# Mutating a minibinder against a sigma-70 family sigma factor

The target was a sigma-70 family RNA polymerase sigma factor from the Terrabacteria group, possibly a single domain of the full protein.

Target sequence: MADHQKQQEFKRIIADNYERVYNVVYRLTSDAEEAADLTQDTFVNAYRAWDSFRGDSQVYTWLYRIAINLTKNRLERQRRINRTEVVSLDAPLDTGDDSEIYVDVIDETLAPERLAENRELAQVLARSVERLRHDYREVIILRDYQGFSYNEMADILGCSLEAVKSRLFRARSVLRERLEEYLNEEP

Starting sequence of the 65-residue minibinder: SLRERLKALMKEAKKLDPDSYKKIIKLFVGLDDDDDDDLDNIDFSEEELKSIEKLMKALVKKFKQ

Here is the predicted structure of the unmutated complex.
Amino acid sequence: MADHQKQQEFKRIIADNYERVYNVVYRLTSDAEEAADLTQDTFVNAYRAWDSFRGDSQVYTWLYRIAINLTKNRLERQRRINRTEVVSLDAPLDTGDDSEIYVDVIDETLAPERLAENRELAQVLARSVERLRHDYREVIILRDYQGFSYNEMADILGCSLEAVKSRLFRARSVLRERLEEYLNEEP
Amino acid sequence: SLRERLKALMKEAKKLDPDSYKKIIKLFVGLDDDDDDDLDNIDFSEEELKSIEKLMKALVKKFKQ
Repeated sequence: MADHQKQQEFKRIIADNYERVYNVVYRLTSDAEEAADLTQDTFVNAYRAWDSFRGDSQVYTWLYRIAINLTKNRLERQRRINRTEVVSLDAPLDTGDDSEIYVDVIDETLAPERLAENRELAQVLARSVERLRHDYREVIILRDYQGFSYNEMADILGCSLEAVKSRLFRARSVLRERLEEYLNEEP
Repeated sequence: SLRERLKALMKEAKKLDPDSYKKIIKLFVGLDDDDDDDLDNIDFSEEELKSIEKLMKALVKKFKQ
């Protein structure tokens, strides 16, 4: 009876949250297969931890905390493997310590006519977010794509409200600089 | 003043391309609406306002192309 009720309740949680969790993870990883795997792992972990969670916080902030942590662990493991196994790459890997986005993307913008329309601008914006340092990307995705409050973001990320505000300020400054550079290119 | 120049630029950018303007102002400035009152109600530093003005100038120039 309790097990059946837990399964029914969790089916609703999955149905209500799957797409949103997937979209967050996809924007963090830029990889559809990784995002699908991490999303599935998020709900498996949430299901196993459901009894210990109940009554503490809102379900969706708890789900995003699991998703964020699983994604960070996956990306950190991949960076360690790449650093030790692959010596030569086209671009520097994002280790989370770098404050700069690698400029290899400039090659994709060599044809300004492809970027003249509003649809091309939306693609430039999305790529600019993809190239952010991971902790900057997290705050942009949670705030501007998912609409979380600062307090919810602090809970999800496990950091202070001031750290959320500071990171968001810095992330937006980087994005403004990148967009300004794009906008000043010849059409 | 800097705020008055910025409001004028934002109004012009919105008139030229309202859909792109809305996305940019939300993502790069953090404003949900393009209301001039929101700009006055948020405690932006002078350096932030200069950064936003620089972006808005580039945006207006691009939208006029």

The site was mostly helical, with hydrophobic target residues such as L121, L125, L175, L179 and L183 alongside the charged D144, R176 and E180. Binder helix 2 met it through S20, I24, K26, L27 and F28, while helix 4 ran past target F169, R176, E180 and L183. Throughout, residues numbered above 100 belong to the target, and the rest to the binder.

All structures and binding changes were computed predictions, with nothing measured in the lab. Each step mutated the best design so far, called the current lead, and was compared with it.

## Step 1: K23F

Introducing K23F into the binder decreased its predicted affinity for the target. K23, in helix 2, had no steady target contact, and the phenylalanine variant could not be placed with confidence. The contacts therefore did not explain the loss, and the starting design remained the current lead.

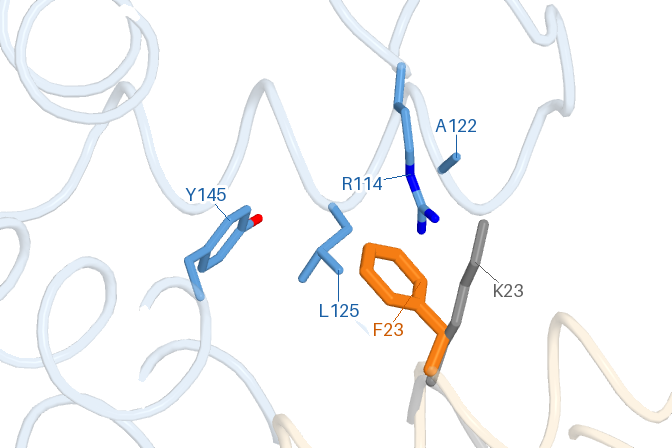
K23F is shown with target R114, A122, L125 and Y145, with the old side chain gray, the new one orange and target residues blue, as in all close-ups. Only one of the repeated predictions is pictured each time, with dashes for its possible hydrogen bonds; the discussion ignores those that don't recur across predictions.

## Step 2: I52Y

I52Y, within the binding region of helix 4, was predicted to disfavor binding. I52 had packed against target R176, whose long side chain offers a nonpolar stretch beneath its charged tip. Tyrosine gave no reliable bound structure, perhaps because its larger ring did not fit there. Isoleucine was retained.

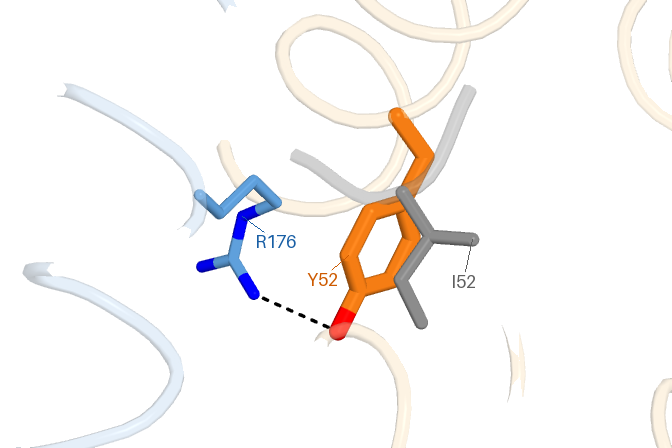
I52Y is shown with target R176.

## Step 3: Q65E

Predicted affinity for the Q65E variant stayed about the same. Q65, in the loop at the binder's C-terminus, made no lasting contact, while glutamate came near the similarly charged target E186. A mobile chain end can probably ease such repulsion. The mutation was not kept.

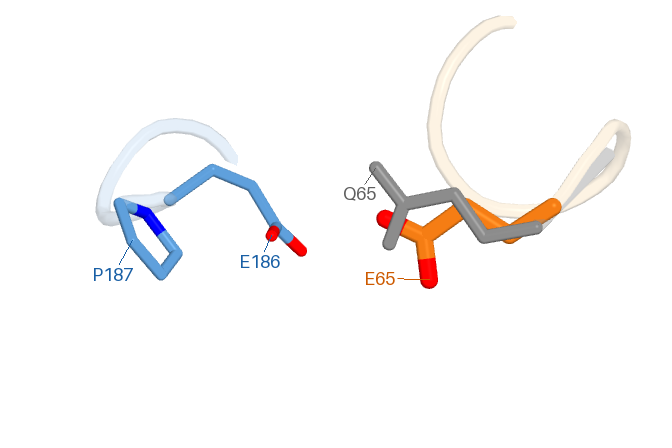
Q65E is shown with target E186 and P187.

## Step 4: L27Y

Given L27Y, the model expected improved binding. In helix 2, L27 had packed against target V129, I140, D144 and L175, whereas tyrosine lay against L125, D144 and Y145. An aromatic ring with a polar hydroxyl plausibly suited this mix of aliphatic, acidic and aromatic neighbors. The L27Y design became the current lead.

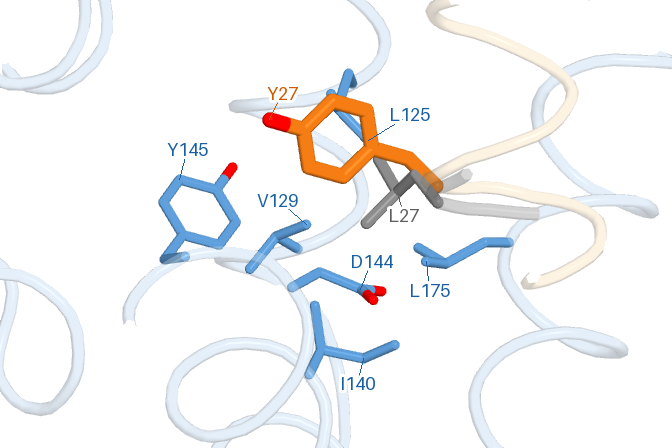
L27Y is shown with target L125, V129, I140, D144, Y145 and L175.

## Step 5: K62R

Introducing K62R left the binder's predicted affinity essentially unchanged. K62, in helix 4, had rested against target L183. Arginine preserved that packing and added a hydrogen bond to the L183 backbone. Such a bond may gain little at the edge of an interface, where water can serve equally well. The current lead kept its lysine.

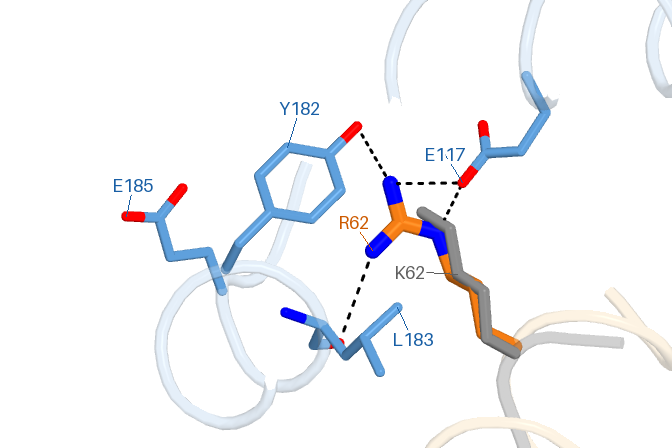
K62R is shown with target E117, Y182, L183 and E185.

## Step 6: D17G

D17G, in the loop before helix 2, was predicted to disfavor binding strongly. D17 had sat near target E117, so removing its negative charge might have relieved repulsion, yet the variant had no dependable placement. The contacts did not account for this. One possibility is that glycine loosened a loop that positioned helix 2. D17 stayed.

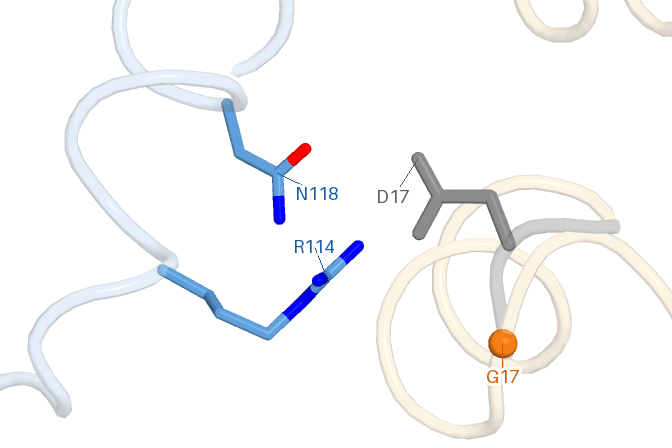
D17G is shown with target R114 and N118, with the variant laid onto the earlier design's pose.

## Step 7: K23F + I52Y

Predicted affinity for the K23F + I52Y variant fell sharply. In the current lead, K23 only grazed target L115 and N118, while I52 packed against R176. The double mutant's structure was too uncertain to assign new contacts. Each mutation had been unfavorable in the starting design, but this step could not separate their effects alongside Y27. The pair was discarded.

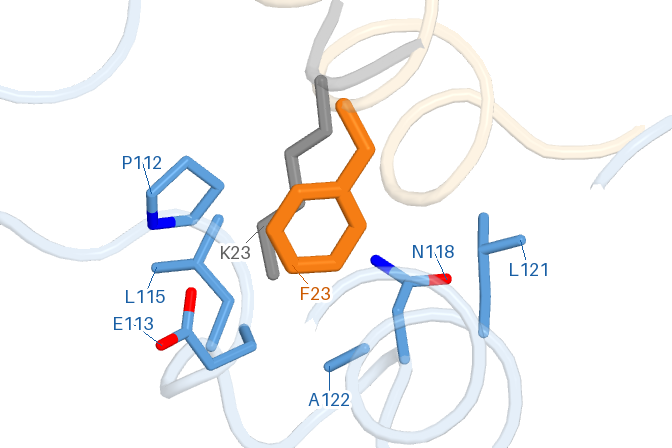
K23F is shown with target P112, E113, L115, N118, L121 and A122.

## Step 8: K23F + K62R

Given K23F + K62R, the model expected stronger binding. Where K23 had brushed target L115 and N118, F23 packed against P112, A116, L121, A122 and L125, a nonpolar patch well suited to a phenyl ring. R62 retained the packing on target L183 and hydrogen-bonded to the backbones of Y182 and L183.

K62R alone had been neutral in this same background, so the gain appeared to require F23, although help from arginine could not be excluded. The contrast with step 1 suggested that F23 depended on its context, possibly on Y27, one helical turn away and also touching target L125. Both mutations joined L27Y in the new current lead.

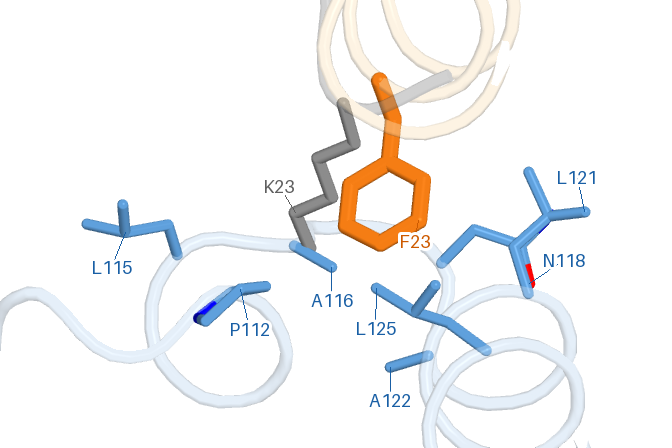
K23F is shown with target P112, L115, A116, N118, L121, A122 and L125.

## Step 9: R62A

Introducing R62A left the modelled affinity about where it was. Alanine gave up the hydrogen bonds to the backbones of target Y182 and L183 and kept only a glancing contact with L183. Those bonds therefore seemed dispensable, strengthening the case that F23 had supplied the previous gain. With no improvement, the current lead retained R62.

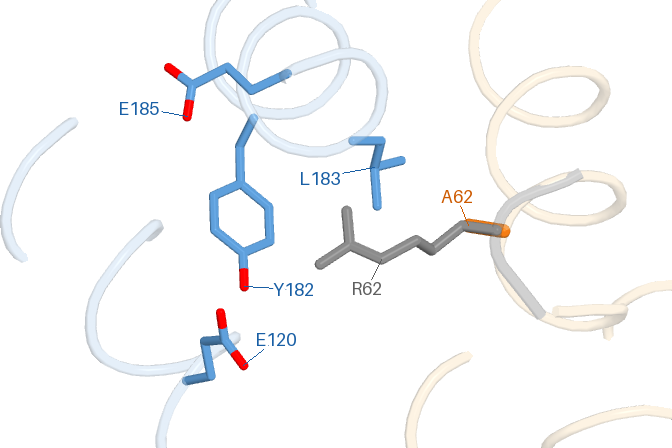
R62A is shown with target E120, Y182, L183 and E185.

## Step 10: S51N

S51N, on the binding face of helix 4, strongly disfavored binding in the prediction. S51 had hydrogen-bonded to target R176, and with asparagine no trustworthy complex emerged. Asparagine can also accept a hydrogen bond, but its larger amide may not have fitted where the small hydroxyl did. Serine was kept.

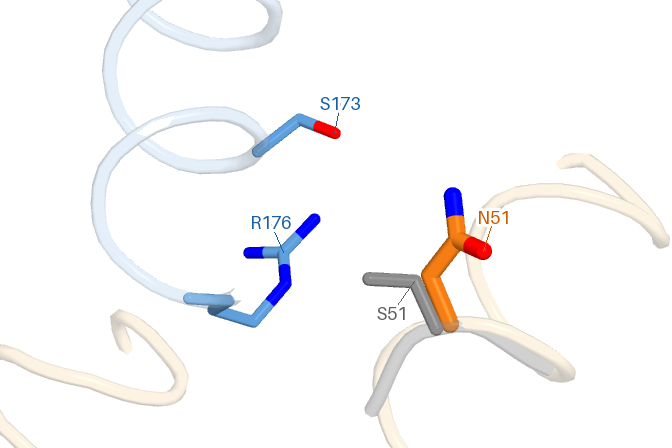
S51N is shown with target S173 and R176, with the variant laid onto the earlier design's pose.

## Step 11: L59A

Predicted affinity for the L59A variant held roughly steady. L59, in helix 4, had packed against target L183, which alanine scarcely reached. As at position 62, trimming a side chain near L183 was tolerated, suggesting that neither contact was individually essential. The current lead was unchanged.

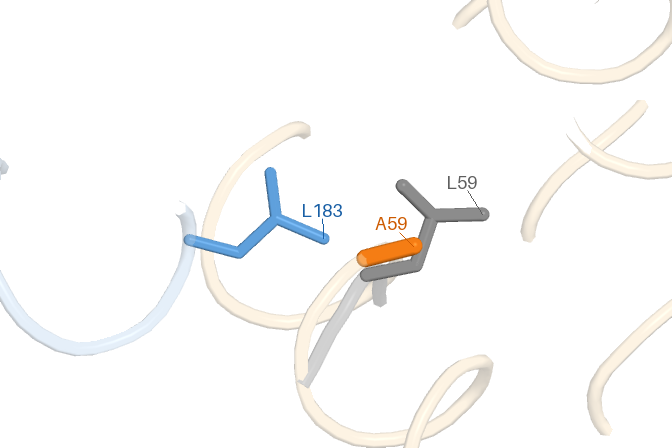
L59A is shown with target L183.

## Step 12: S51N + I52Y

Given S51N + I52Y, the model expected greatly diminished binding. Both original residues had engaged target R176, S51 by hydrogen bonding and I52 by packing, and the variant could not be positioned reliably. Each enlargement had been unfavorable alone, and their failure together was consistent with limited room around R176. Neither was adopted.

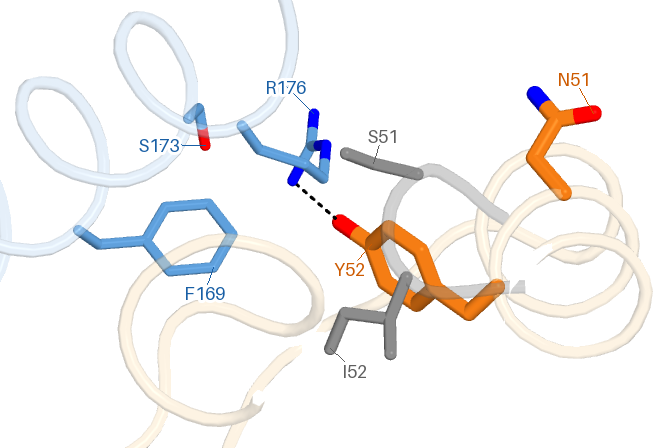
S51N + I52Y is shown with target F169, S173 and R176.

## Step 13: V29T + S51N

Introducing V29T + S51N greatly decreased the binder's predicted affinity. V29, at the end of helix 2, had lightly touched target R172 and R176, while S51 hydrogen-bonded to R176. The new contacts could not be read with confidence. S51N alone had already caused a large loss, so threonine offered no evident rescue, and its own effect remained unknown. The pair was dropped.

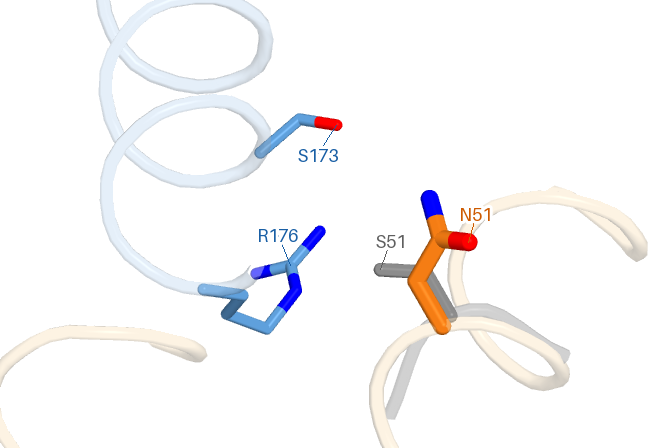
S51N is shown with target S173 and R176, with the variant superimposed on the earlier design's pose.

## Step 14: F28Q

F28Q, within the binding region of helix 2, was predicted to weaken binding severely. F28 had packed against target L125, L175, R176 and L179 and made a backbone hydrogen bond to R176. Glutamine left the bound arrangement uncertain. Because it offers the same backbone groups, the likelier cause was replacing a large hydrophobic ring with a polar amide among leucines. F28 stayed.

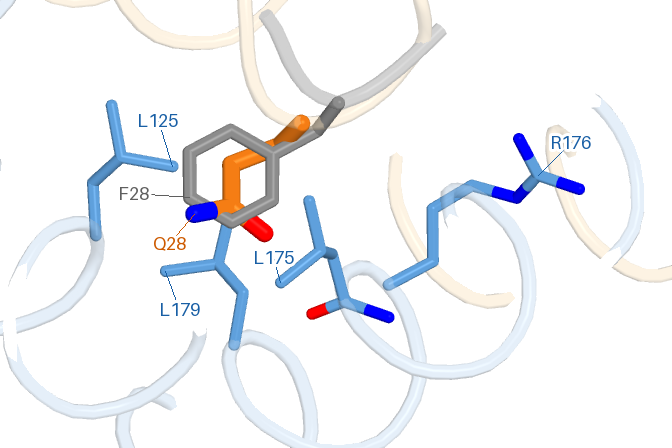
F28Q is shown with target L125, L175, R176 and L179, with the variant laid onto the earlier design's pose.

## Step 15: E47M + I52Y

Predicted affinity for the E47M + I52Y variant dropped steeply. In helix 4, E47 had no consistent target partner, whereas I52 lay against R176. The model could not settle on a placement for the variant. I52Y was the natural suspect, since every design carrying it had lost ground, but E47M was not tested alone. Both were set aside.

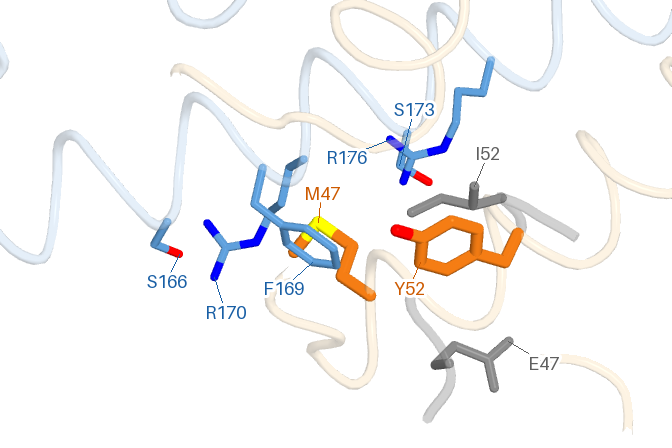
E47M + I52Y is shown with target S166, F169, R170, S173 and R176, with the variant laid onto the earlier design's pose.

## Step 16: D19V

Given D19V, the model expected essentially unaltered binding. Near the start of helix 2, D19 had skimmed target E117, and valine made similarly faint contact with N118. Binder F23 also lost its packing against target P112, with no apparent net cost. Position 19 seemed peripheral, and the mutation was not carried forward.

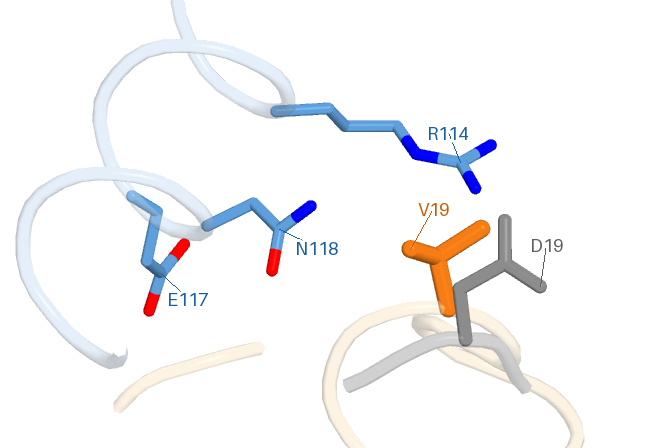
D19V is shown with target R114, E117 and N118.

## Step 17: G30K + L55P

Introducing G30K + L55P sharply decreased the binder's predicted affinity. G30, in the loop after helix 2, had just reached target R172, while lysine found no steady partner. L55, in helix 4, had packed against target R176, L179 and E180, whereas proline met L183 as the binder shifted position.

In the new arrangement, binder K26 formed a salt bridge with target D144 but approached the positively charged R172, and Y27 hydrogen-bonded to D144. Meanwhile, F23 lost its packing against target P112, A116 and L121. Proline may have distorted helix 4, although losing a flexible loop glycine could also have mattered. The new polar contacts evidently did not compensate, and the pair was rejected.

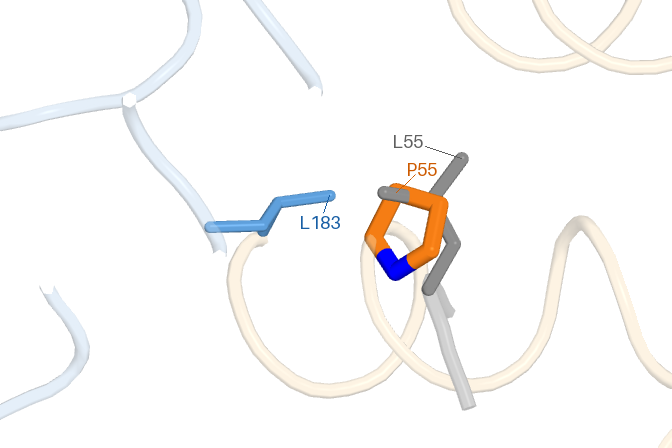
L55P is shown with target L183, with the old binder laid onto the new pose.

## The final design

The best design was the one from step 8, carrying K23F + L27Y + K62R. Its predicted binding was far better than that of the starting design, and its interface was modelled with confidence.

Final sequence: SLRERLKALMKEAKKLDPDSYKFIIKYFVGLDDDDDDDLDNIDFSEEELKSIEKLMKALVKRFKQ

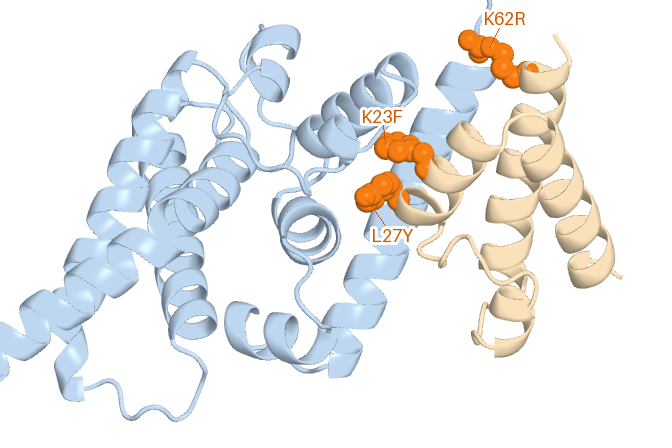
The whole final complex is shown with the target pale blue, the binder pale orange and the side chains that differ from the start as orange spheres.

## What this target wants from a binder

The predictions favored an aromatic face on binder helix 2. F28 covered target L125, L175, R176 and L179, while Y27 met the mixed surface of P112, L125 and D144 in the final complex. F23 extended the packing onto the nonpolar patch around target A116, L121 and A122, though it helped only in a design that already had Y27. Beside them, I24 packed against target leucines and S20 hydrogen-bonded to N118, but neither was varied.

On helix 4, the predictions favored compact partners for target R176: a small hydrogen-bonding serine at 51 and an aliphatic isoleucine at 52. L55 added hydrophobic packing, although its role was not isolated, and the salt bridge from K54 to target E180 went untested. Binder positions 19, 59, 62 and 65 tolerated the substitutions tried, and extra hydrogen bonds from position 62 brought no clear benefit.

The predictions argued against a polar replacement for F28, larger side chains at 51 or 52, glycine at 17, and proline at 55 combined with lysine at 30. Overall, they favored broad aromatic packing on the target's hydrophobic surface, with the close fit around R176 preserved.